A helix that displays aliphatic side chains right beside carboxylates poses a mixed chemical problem: a binder has to cover the greasy surface without stranding charged groups away from water or a polar partner. The site here, on the plasmid stabilization system protein ParE from Prosthecobacter, is such a surface, with loops alongside. The binder is a 120-residue nanobody (VHH). All structures and binding effects below are computed, and none has been measured.

Target sequence: MGKKIIIIPEAQVDLEEIAEFYEEQELGLGAEVYEFLETHIDALLITGGLHPIHHRMHRLVVLGRFPYFTVHYRLINDGIVVLMVLDQRRDPLYNLQKLRRII

Starting nanobody: QVQLQESGGGLVQPGGSLRLSCAASGLSISGKIMSWYRQAPGKERELVATTIADNANVQYADSVKGRFTISRDNAKNTVSLQMNSLKPEDTAVYYCNLLVSRGFKTEQYWGQGTQVTVSS

Folding the sequences together gives this model.
């Protein structure tokens, strides 16, 4: 009945790598960006399916305080599967390599 | 202990405007997911607009895009819905919603609703 959100292990690693990167910039910033992204992912319980499809996944473009992230996901029968989180400020080759991890 | 109270509903002519407000108590809305839903008689409750953490991240139902604007004031712990160019099909009870996530489980809170009637 209720929708759920599944974050695959690779996407969880994406979130952790982002948090580590921001923590190196400023103490405490990693936790802030992690919570910000988690909130946007949780909002997919409400908005899932409303975002355009790119690379065979729905793509949520995150705006606001940390505006350079995209969350890539698919709908499943009873929810949402988050497949990757990309930082659009990273090298395009780095991001392209992550996209190839989804078969 | 978490409470949401809507206000601002009423009767308005087609083409008119209303502004709904939702006051939250018992929990800060800062960083939280706030939404407006509506339910017309005999229909299912449907999402109208949502704001995620701040005013930069908003989503609208297609039927209201360009006419409605959701905004939040985290300092006043309120969320608002500006409704312009109202149509008879916008007639419904409008509900404020707060989604709280703690990683492993989510919880939703609902207001009591405020009636909006668009009629000649």

Numbering is sequential along each chain, without an antibody scheme. Target residues are always marked as ParE's or the target's, and all others are the binder's. Each variant is compared with its parent, the best design up to that point.

At the start, Ile33 in CDR1 rests on ParE Thr39 and Ala43. In CDR2, Ile52 meets ParE His40 and Ala43, Gln59 meets ParE Thr47 and Leu50, and Asn57 lies against ParE His40 and Leu63, hydrogen bonding to the leucine's backbone. Framework Leu47 and CDR3 Leu99 share ParE Ile46. Also in CDR3, Ser101 hydrogen bonds to ParE Asp42, and Thr106 touches ParE Leu45.

In the D54H/S101D variant, predicted recognition of the target is far poorer than in the parent. No reliable complex emerges. Asp54 only grazes ParE Gly64 and Arg65, whereas the Ser101 hydroxyl bonds to ParE Asp42. An aspartate at 101 would set two carboxylates together, a plausible cause, although the mutations are not separated.

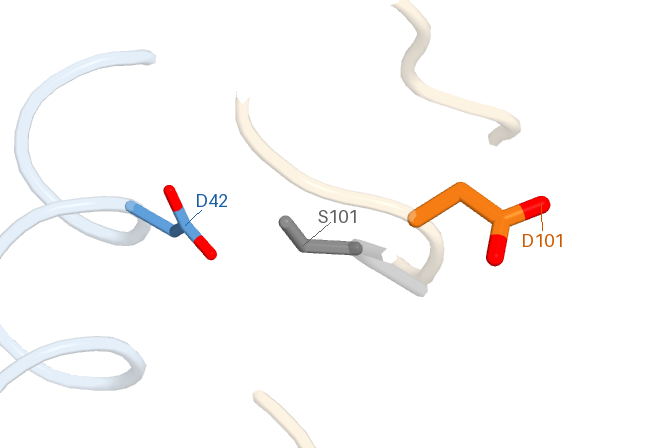
S101D beside ParE Asp42, with the variant laid onto the parent's pose; the old side chain is gray, the new one orange and the target blue. Only one of the repeated predictions is pictured each time, with dashes for its possible hydrogen bonds; the discussion ignores those that don't recur across predictions.

T50Y/L99H is predicted to make binding much weaker, and the nanobody cannot be placed with confidence. In the parent, Thr50 brushes ParE Thr47 and Leu99 covers ParE Ile46. The tyrosine may be too large, or the polar imidazole may be a poor match for isoleucine.

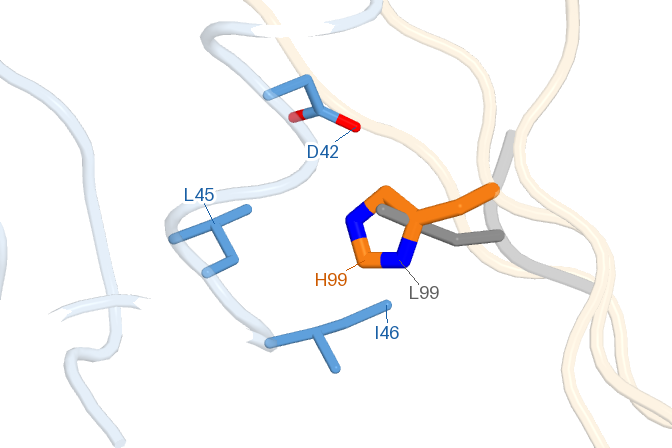
L99H with ParE Asp42, Leu45 and Ile46.

Our model estimates that A53Y boosts binding. Alanine at this CDR2 position hardly reaches ParE Thr39, while tyrosine lies against both that threonine and ParE Phe36. The ring probably buries surface that a methyl group leaves open. As a lone mutation it can take the credit, and this variant becomes the parent.

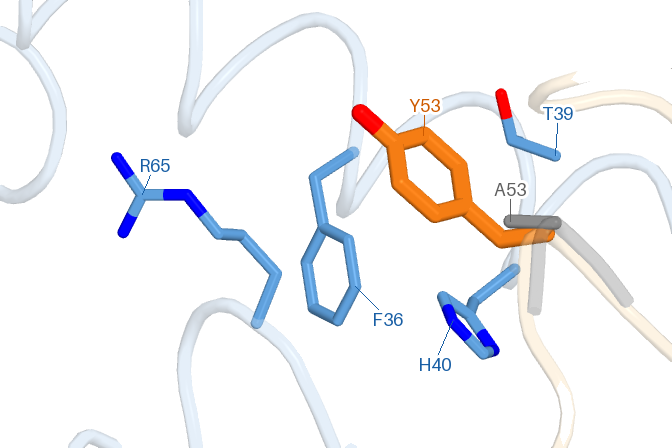
A53Y with ParE Phe36, Thr39, His40 and Arg65.

For S35H/G103E, predicted affinity is sharply down, with no dependable bound structure. Ser35 in CDR1 sits at the edge of ParE Ile46, and Gly103 in CDR3 skims ParE Glu38. Histidine could crowd the first spot, and glutamate could bring charge repulsion to the second.

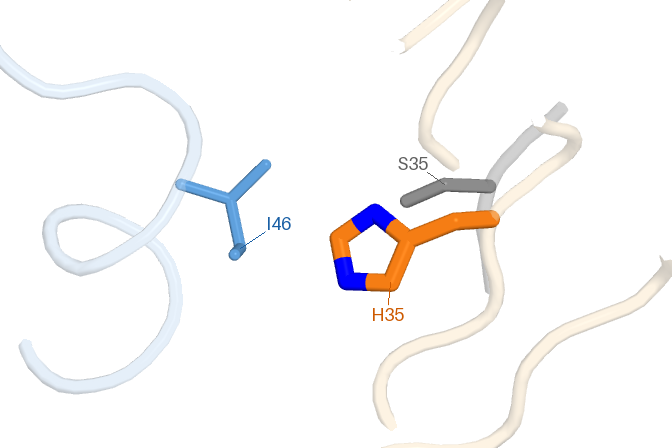
S35H beside ParE Ile46.

Looking at I33L/N97F, the prediction is reduced binding. Ile33 spans ParE Thr39, Asp42 and Ala43 in the parent; leucine keeps only the alanine and adds ParE Ile46. Phe97 in CDR3 also settles on that isoleucine, which Asn97 scarcely reaches, while Leu99 loses it. Thr50 gains contact with ParE Thr47. The new contacts seem to displace useful old ones, and both mutations are dropped.

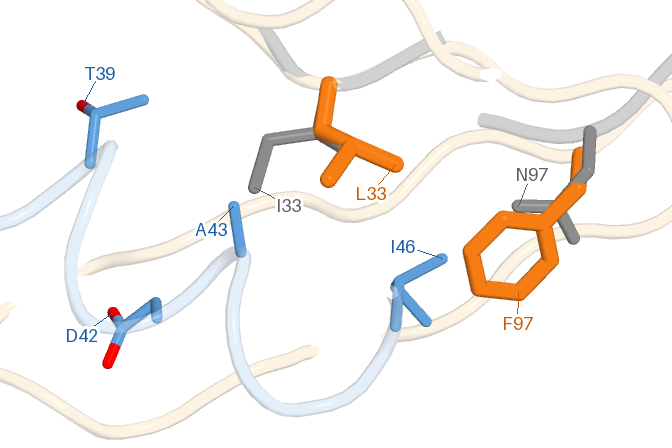
I33L/N97F with ParE Thr39, Asp42, Ala43 and Ile46.

In the Y53L/A56G variant, modelled recognition falls far below the parent's. Leucine keeps the tyrosine's partners, ParE Phe36 and Thr39, and even adds ParE His40. Glycine, however, gives up Ala56's contact with ParE Leu63, and Ile33 slips off ParE Asp42. The missing methyl, a more flexible CDR2 or the loss of the aromatic ring could each contribute.

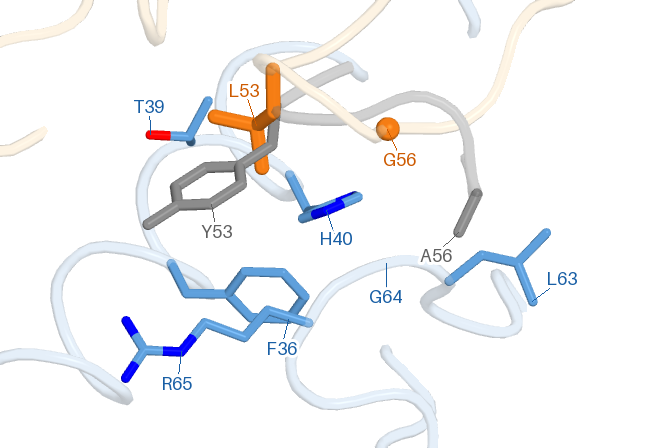
Y53L/A56G with ParE Phe36, Thr39, His40 and Leu63 through Arg65.

I52F/G103R is expected to make binding much weaker, and no trustworthy complex is found. Ile52 already fits against ParE His40 and Ala43, so a rigid phenyl ring may lack room. Arginine looks complementary to nearby ParE Glu38, but it also removes the backbone freedom of Gly103.

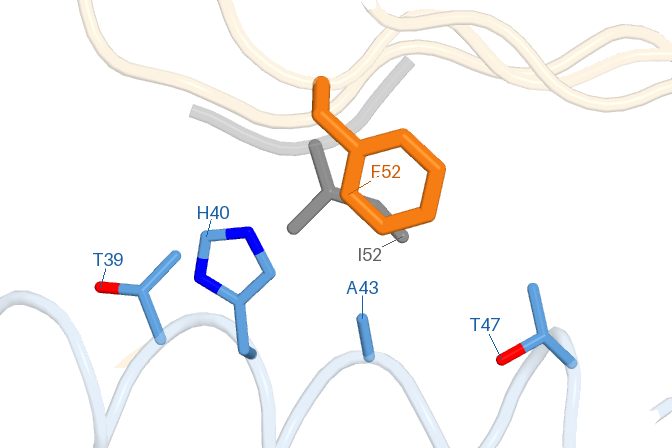
I52F with ParE Thr39, His40, Ala43 and Thr47.

Our model estimates that I33N/S35W greatly diminishes binding. Asn33 trades isoleucine's spread over ParE Thr39, Asp42 and Ala43 for a hydrogen bond to the threonine's backbone. Trp35 leans on ParE Ile46, while Leu99 shifts from there to ParE Asp42 and Gln59 leaves ParE Thr47. Tyr53 gains ParE His40 and Phe104 gains ParE Tyr34, but these additions apparently cannot replace the lost aliphatic packing.

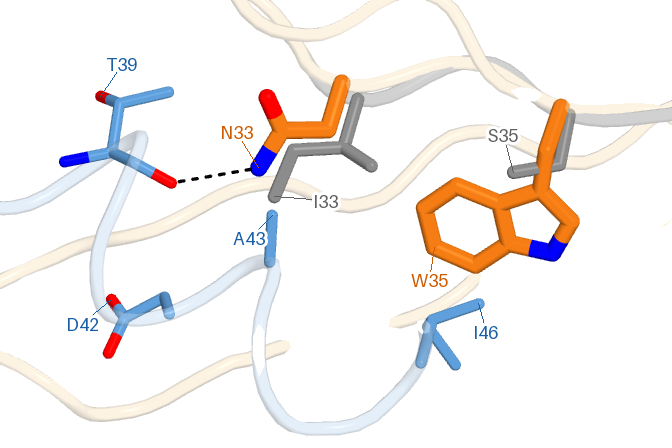
I33N/S35W with ParE Thr39, Asp42, Ala43 and Ile46.

For T106H/Q108H, predicted affinity is up. His106 keeps threonine's contact with ParE Leu45 and also lies against ParE Asp42, forming a hydrogen bond. His108 reaches ParE Ile46, whereas glutamine has no lasting partner. Tyr53 adds ParE His40 and Leu99 adds ParE Leu45; Ser101 keeps only its hydrogen bond to ParE Asp42, and Phe104 leaves ParE Ile7. Imidazole offers both a flat face and a hydrogen bond donor, which may suit this mixed patch. Both CDR3 mutations are carried forward.

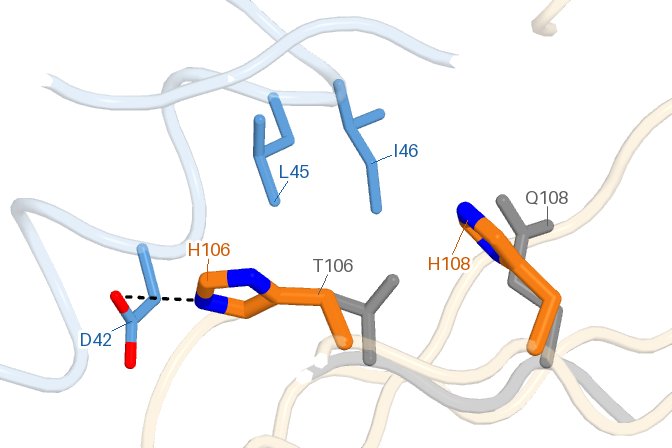
T106H/Q108H with ParE Asp42, Leu45 and Ile46.

With S35M/L99E, the prediction is greatly reduced binding, without a credible docked arrangement. Leu99 now covers ParE Leu45 and Ile46, where a glutamate would probably shed water with no compensating charge. Methionine may also overfill the space between Ser35 and ParE Ile46.

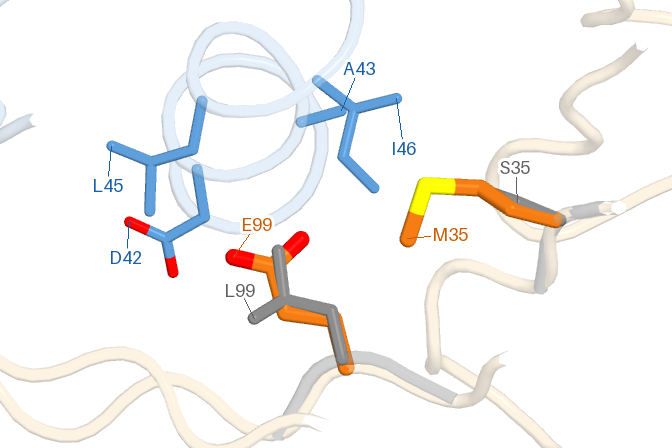
S35M/L99E laid onto the parent's pose, with ParE Asp42, Ala43, Leu45 and Ile46.

In the T50P variant, predicted recognition is far poorer than in the parent, and the binding geometry is uncertain. Thr50, at the start of CDR2, rests on ParE Thr47 in this parent. Proline removes a backbone NH and restricts the chain, so the damage may extend beyond that contact to the shape of the loop.

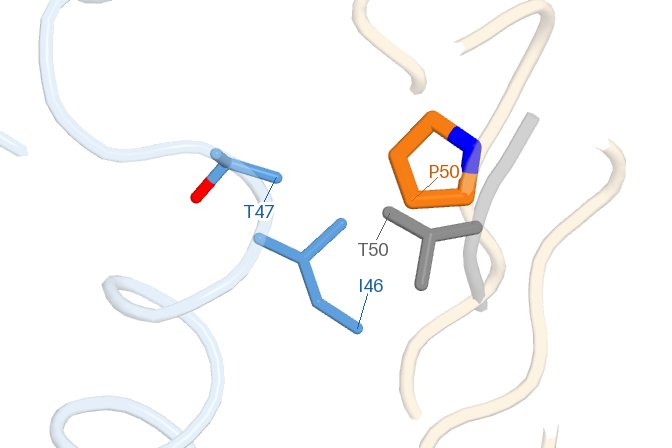
T50P with ParE Ile46 and Thr47.

H106N/E107T leaves predicted binding about the same. Asn106 still touches ParE Leu45 but loses histidine's packing and hydrogen bond with ParE Asp42, against which Ser101 settles again. Neither residue at 107 engages the target steadily. The histidine's hydrogen bond therefore looks dispensable, perhaps because Ser101 compensates. The parent is retained.

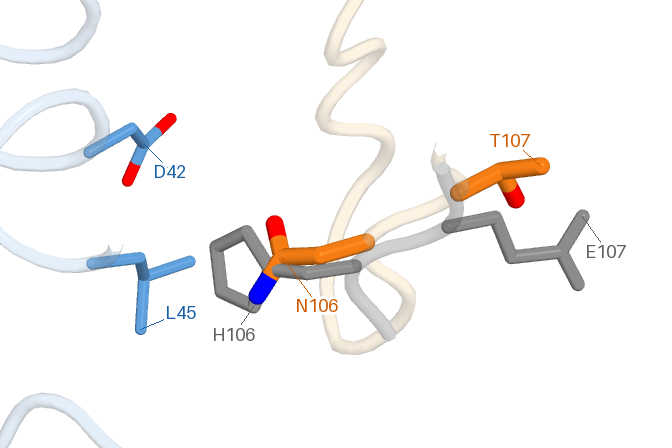
H106N/E107T with ParE Asp42 and Leu45.

Our model estimates that I33M/S101Q diminishes binding severely, and it offers no reliable complex. Flexible methionine may not reproduce the fit of branched Ile33 over ParE Thr39, Asp42 and Ala43. Glutamine can donate hydrogen bonds, but may be too long to replace serine's bond to ParE Asp42.

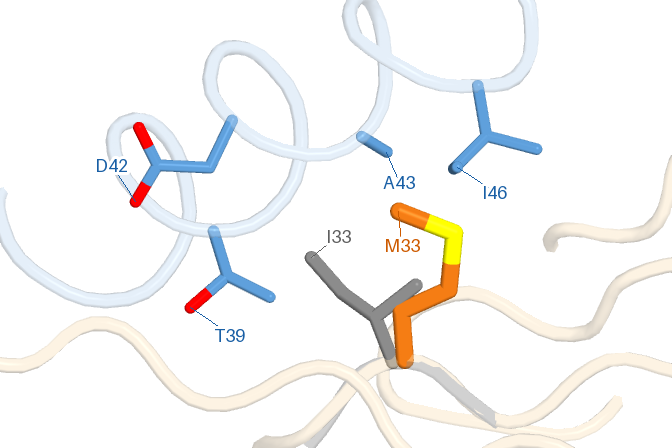
I33M with ParE Thr39, Asp42, Ala43 and Ile46.

For G31R/I52V, computed affinity rises. Gly31 in CDR1 merely brushes ParE Thr39, whereas arginine forms a salt bridge with ParE Glu35. The smaller Val52 preserves isoleucine's contacts with ParE Thr39, His40 and Ala43, and Gln59 gains a hydrogen bond to ParE His51. The charge pair is an attractive explanation, but neither mutation is tested alone. Both join the parent.

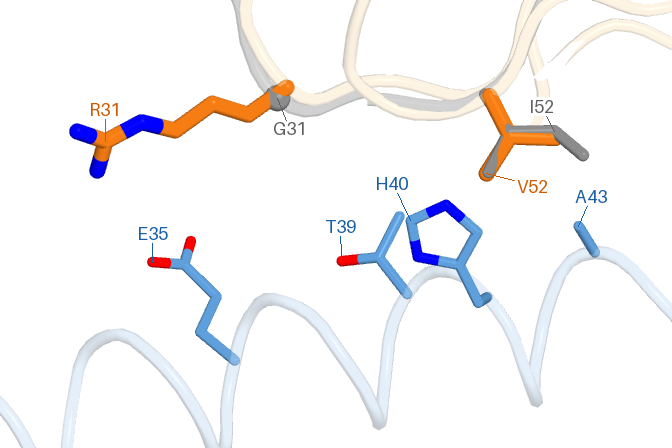
G31R/I52V with ParE Glu35, Thr39, His40 and Ala43.

Looking at I33Y/D54A, the prediction is a large loss of binding, with no well-defined placement. Tyrosine may be too bulky where Ile33 meets ParE Thr39, Asp42 and Ala43. Asp54 makes only glancing contact with ParE Gly64 and Arg65, though removing it could cost some attraction to the arginine.

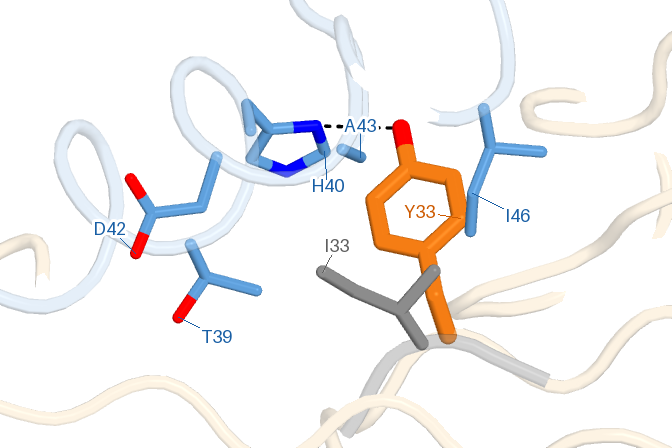
I33Y with ParE Thr39, His40, Asp42, Ala43 and Ile46.

In the V52I/Y53A variant, modelled recognition is much poorer than in the parent. Both positions revert to their starting residues. Ile52 holds ParE His40 and Ala43 but misses ParE Thr39, and Ala53 loses the ring's contacts with ParE Phe36, Thr39 and His40. The Arg31 salt bridge and the contact between Ala56 and ParE Leu63 also disappear. Given the earlier gain from A53Y alone, the missing ring is the likelier cause, and it may help position its neighbors.

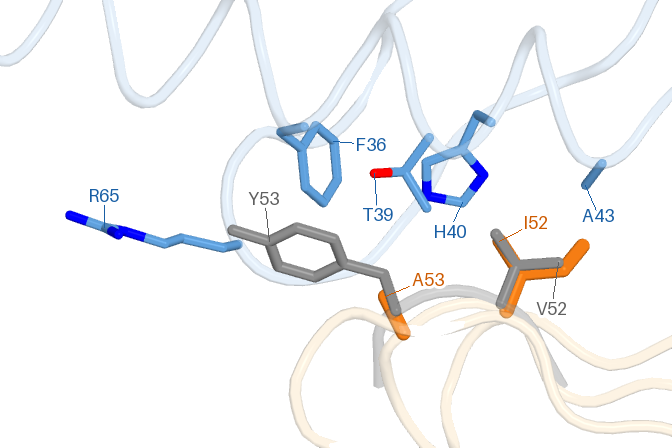
V52I/Y53A with ParE Phe36, Thr39, His40, Ala43 and Arg65.

R31Y/D54T is predicted to make binding far weaker, leaving no convincing complex. Neutral tyrosine cannot replace Arg31's salt bridge with ParE Glu35, and threonine removes a negative charge near ParE Arg65. Earlier parents dock without that bridge, so its loss does not fully explain the result.

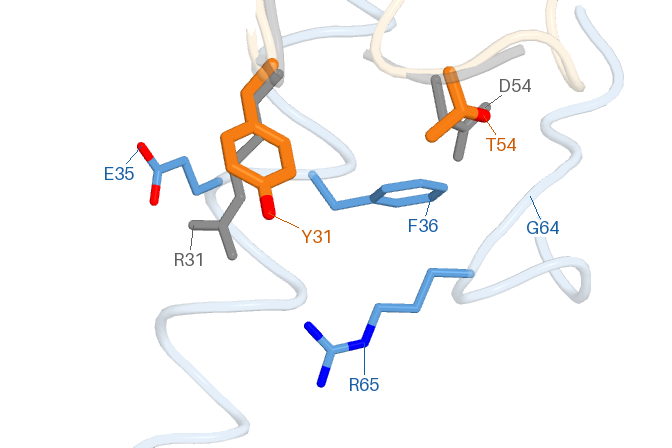
R31Y/D54T with ParE Glu35, Phe36, Gly64 and Arg65.

Our model estimates that N57K greatly diminishes binding, and it cannot settle on a bound arrangement. In the parent, Asn57 nestles against ParE His40 and Leu63, hydrogen bonding to the histidine and to the leucine's backbone. Its short amide can both donate and accept, whereas lysine is longer, charged and only a donor, which probably spoils the fit.

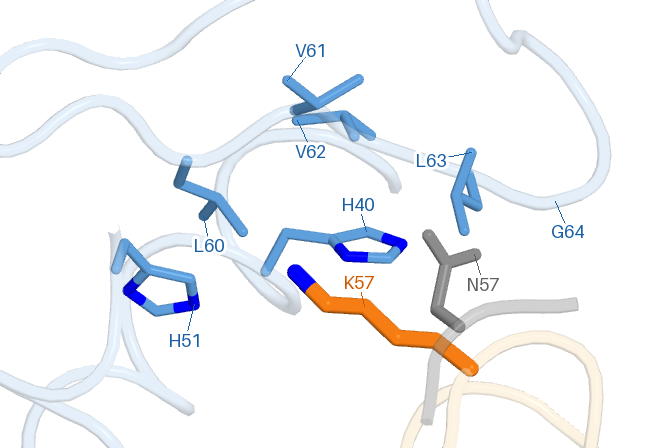
N57K with ParE His40, His51 and Leu60 through Gly64.

The best design overall is G31R/I52V/A53Y/T106H/Q108H. It is predicted to bind far better than the starting nanobody, and its interface is modelled with confidence.

Final nanobody: QVQLQESGGGLVQPGGSLRLSCAASGLSISRKIMSWYRQAPGKERELVATTVYDNANVQYADSVKGRFTISRDNAKNTVSLQMNSLKPEDTAVYYCNLLVSRGFKHEHYWGQGTQVTVSS

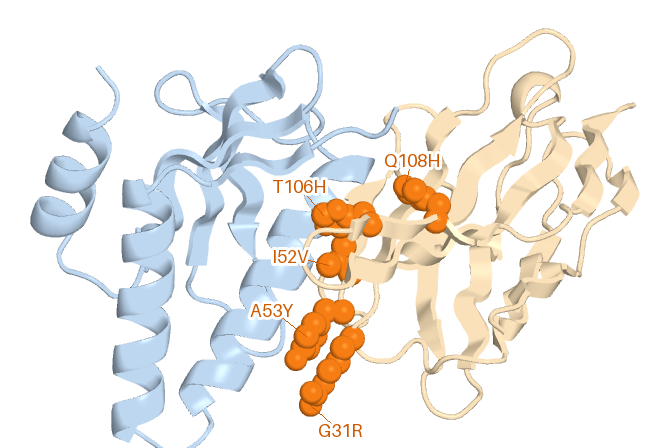
The whole final complex, with ParE pale blue, the nanobody pale orange and the side chains that differ from the start as orange spheres.

Against this target, the predictions favor aliphatic side chains over the middle of the site: Ile33 and Val52 on ParE Thr39 and Ala43, and Leu47 and Leu99 on ParE Ile46. Beside them, a tyrosine at 53 covering ParE Phe36 is the best-supported single gain. Thr50 and Gln59 cover ParE Thr47, and Ala56 meets ParE Leu63. Polar target groups are best served by partners of suitable length, with Asn57 at ParE His40 and the Leu63 backbone, Ser101 at ParE Asp42 and Arg31 at ParE Glu35. Histidines at 106 and 108 are favored as a pair, although a variant with asparagine at 106 does about as well.

The clearest things to avoid are proline at 50 and lysine at 57, each predicted to be very damaging alone. Evidence from paired mutations, which is less certain, also argues against replacing Ile33 or Asp54, adding bulk at 35 or 52, putting polar groups at 99, and bringing carboxylates close to the target's acidic residues. Overall, the predictions favor keeping the snug center and extending contacts around its rim.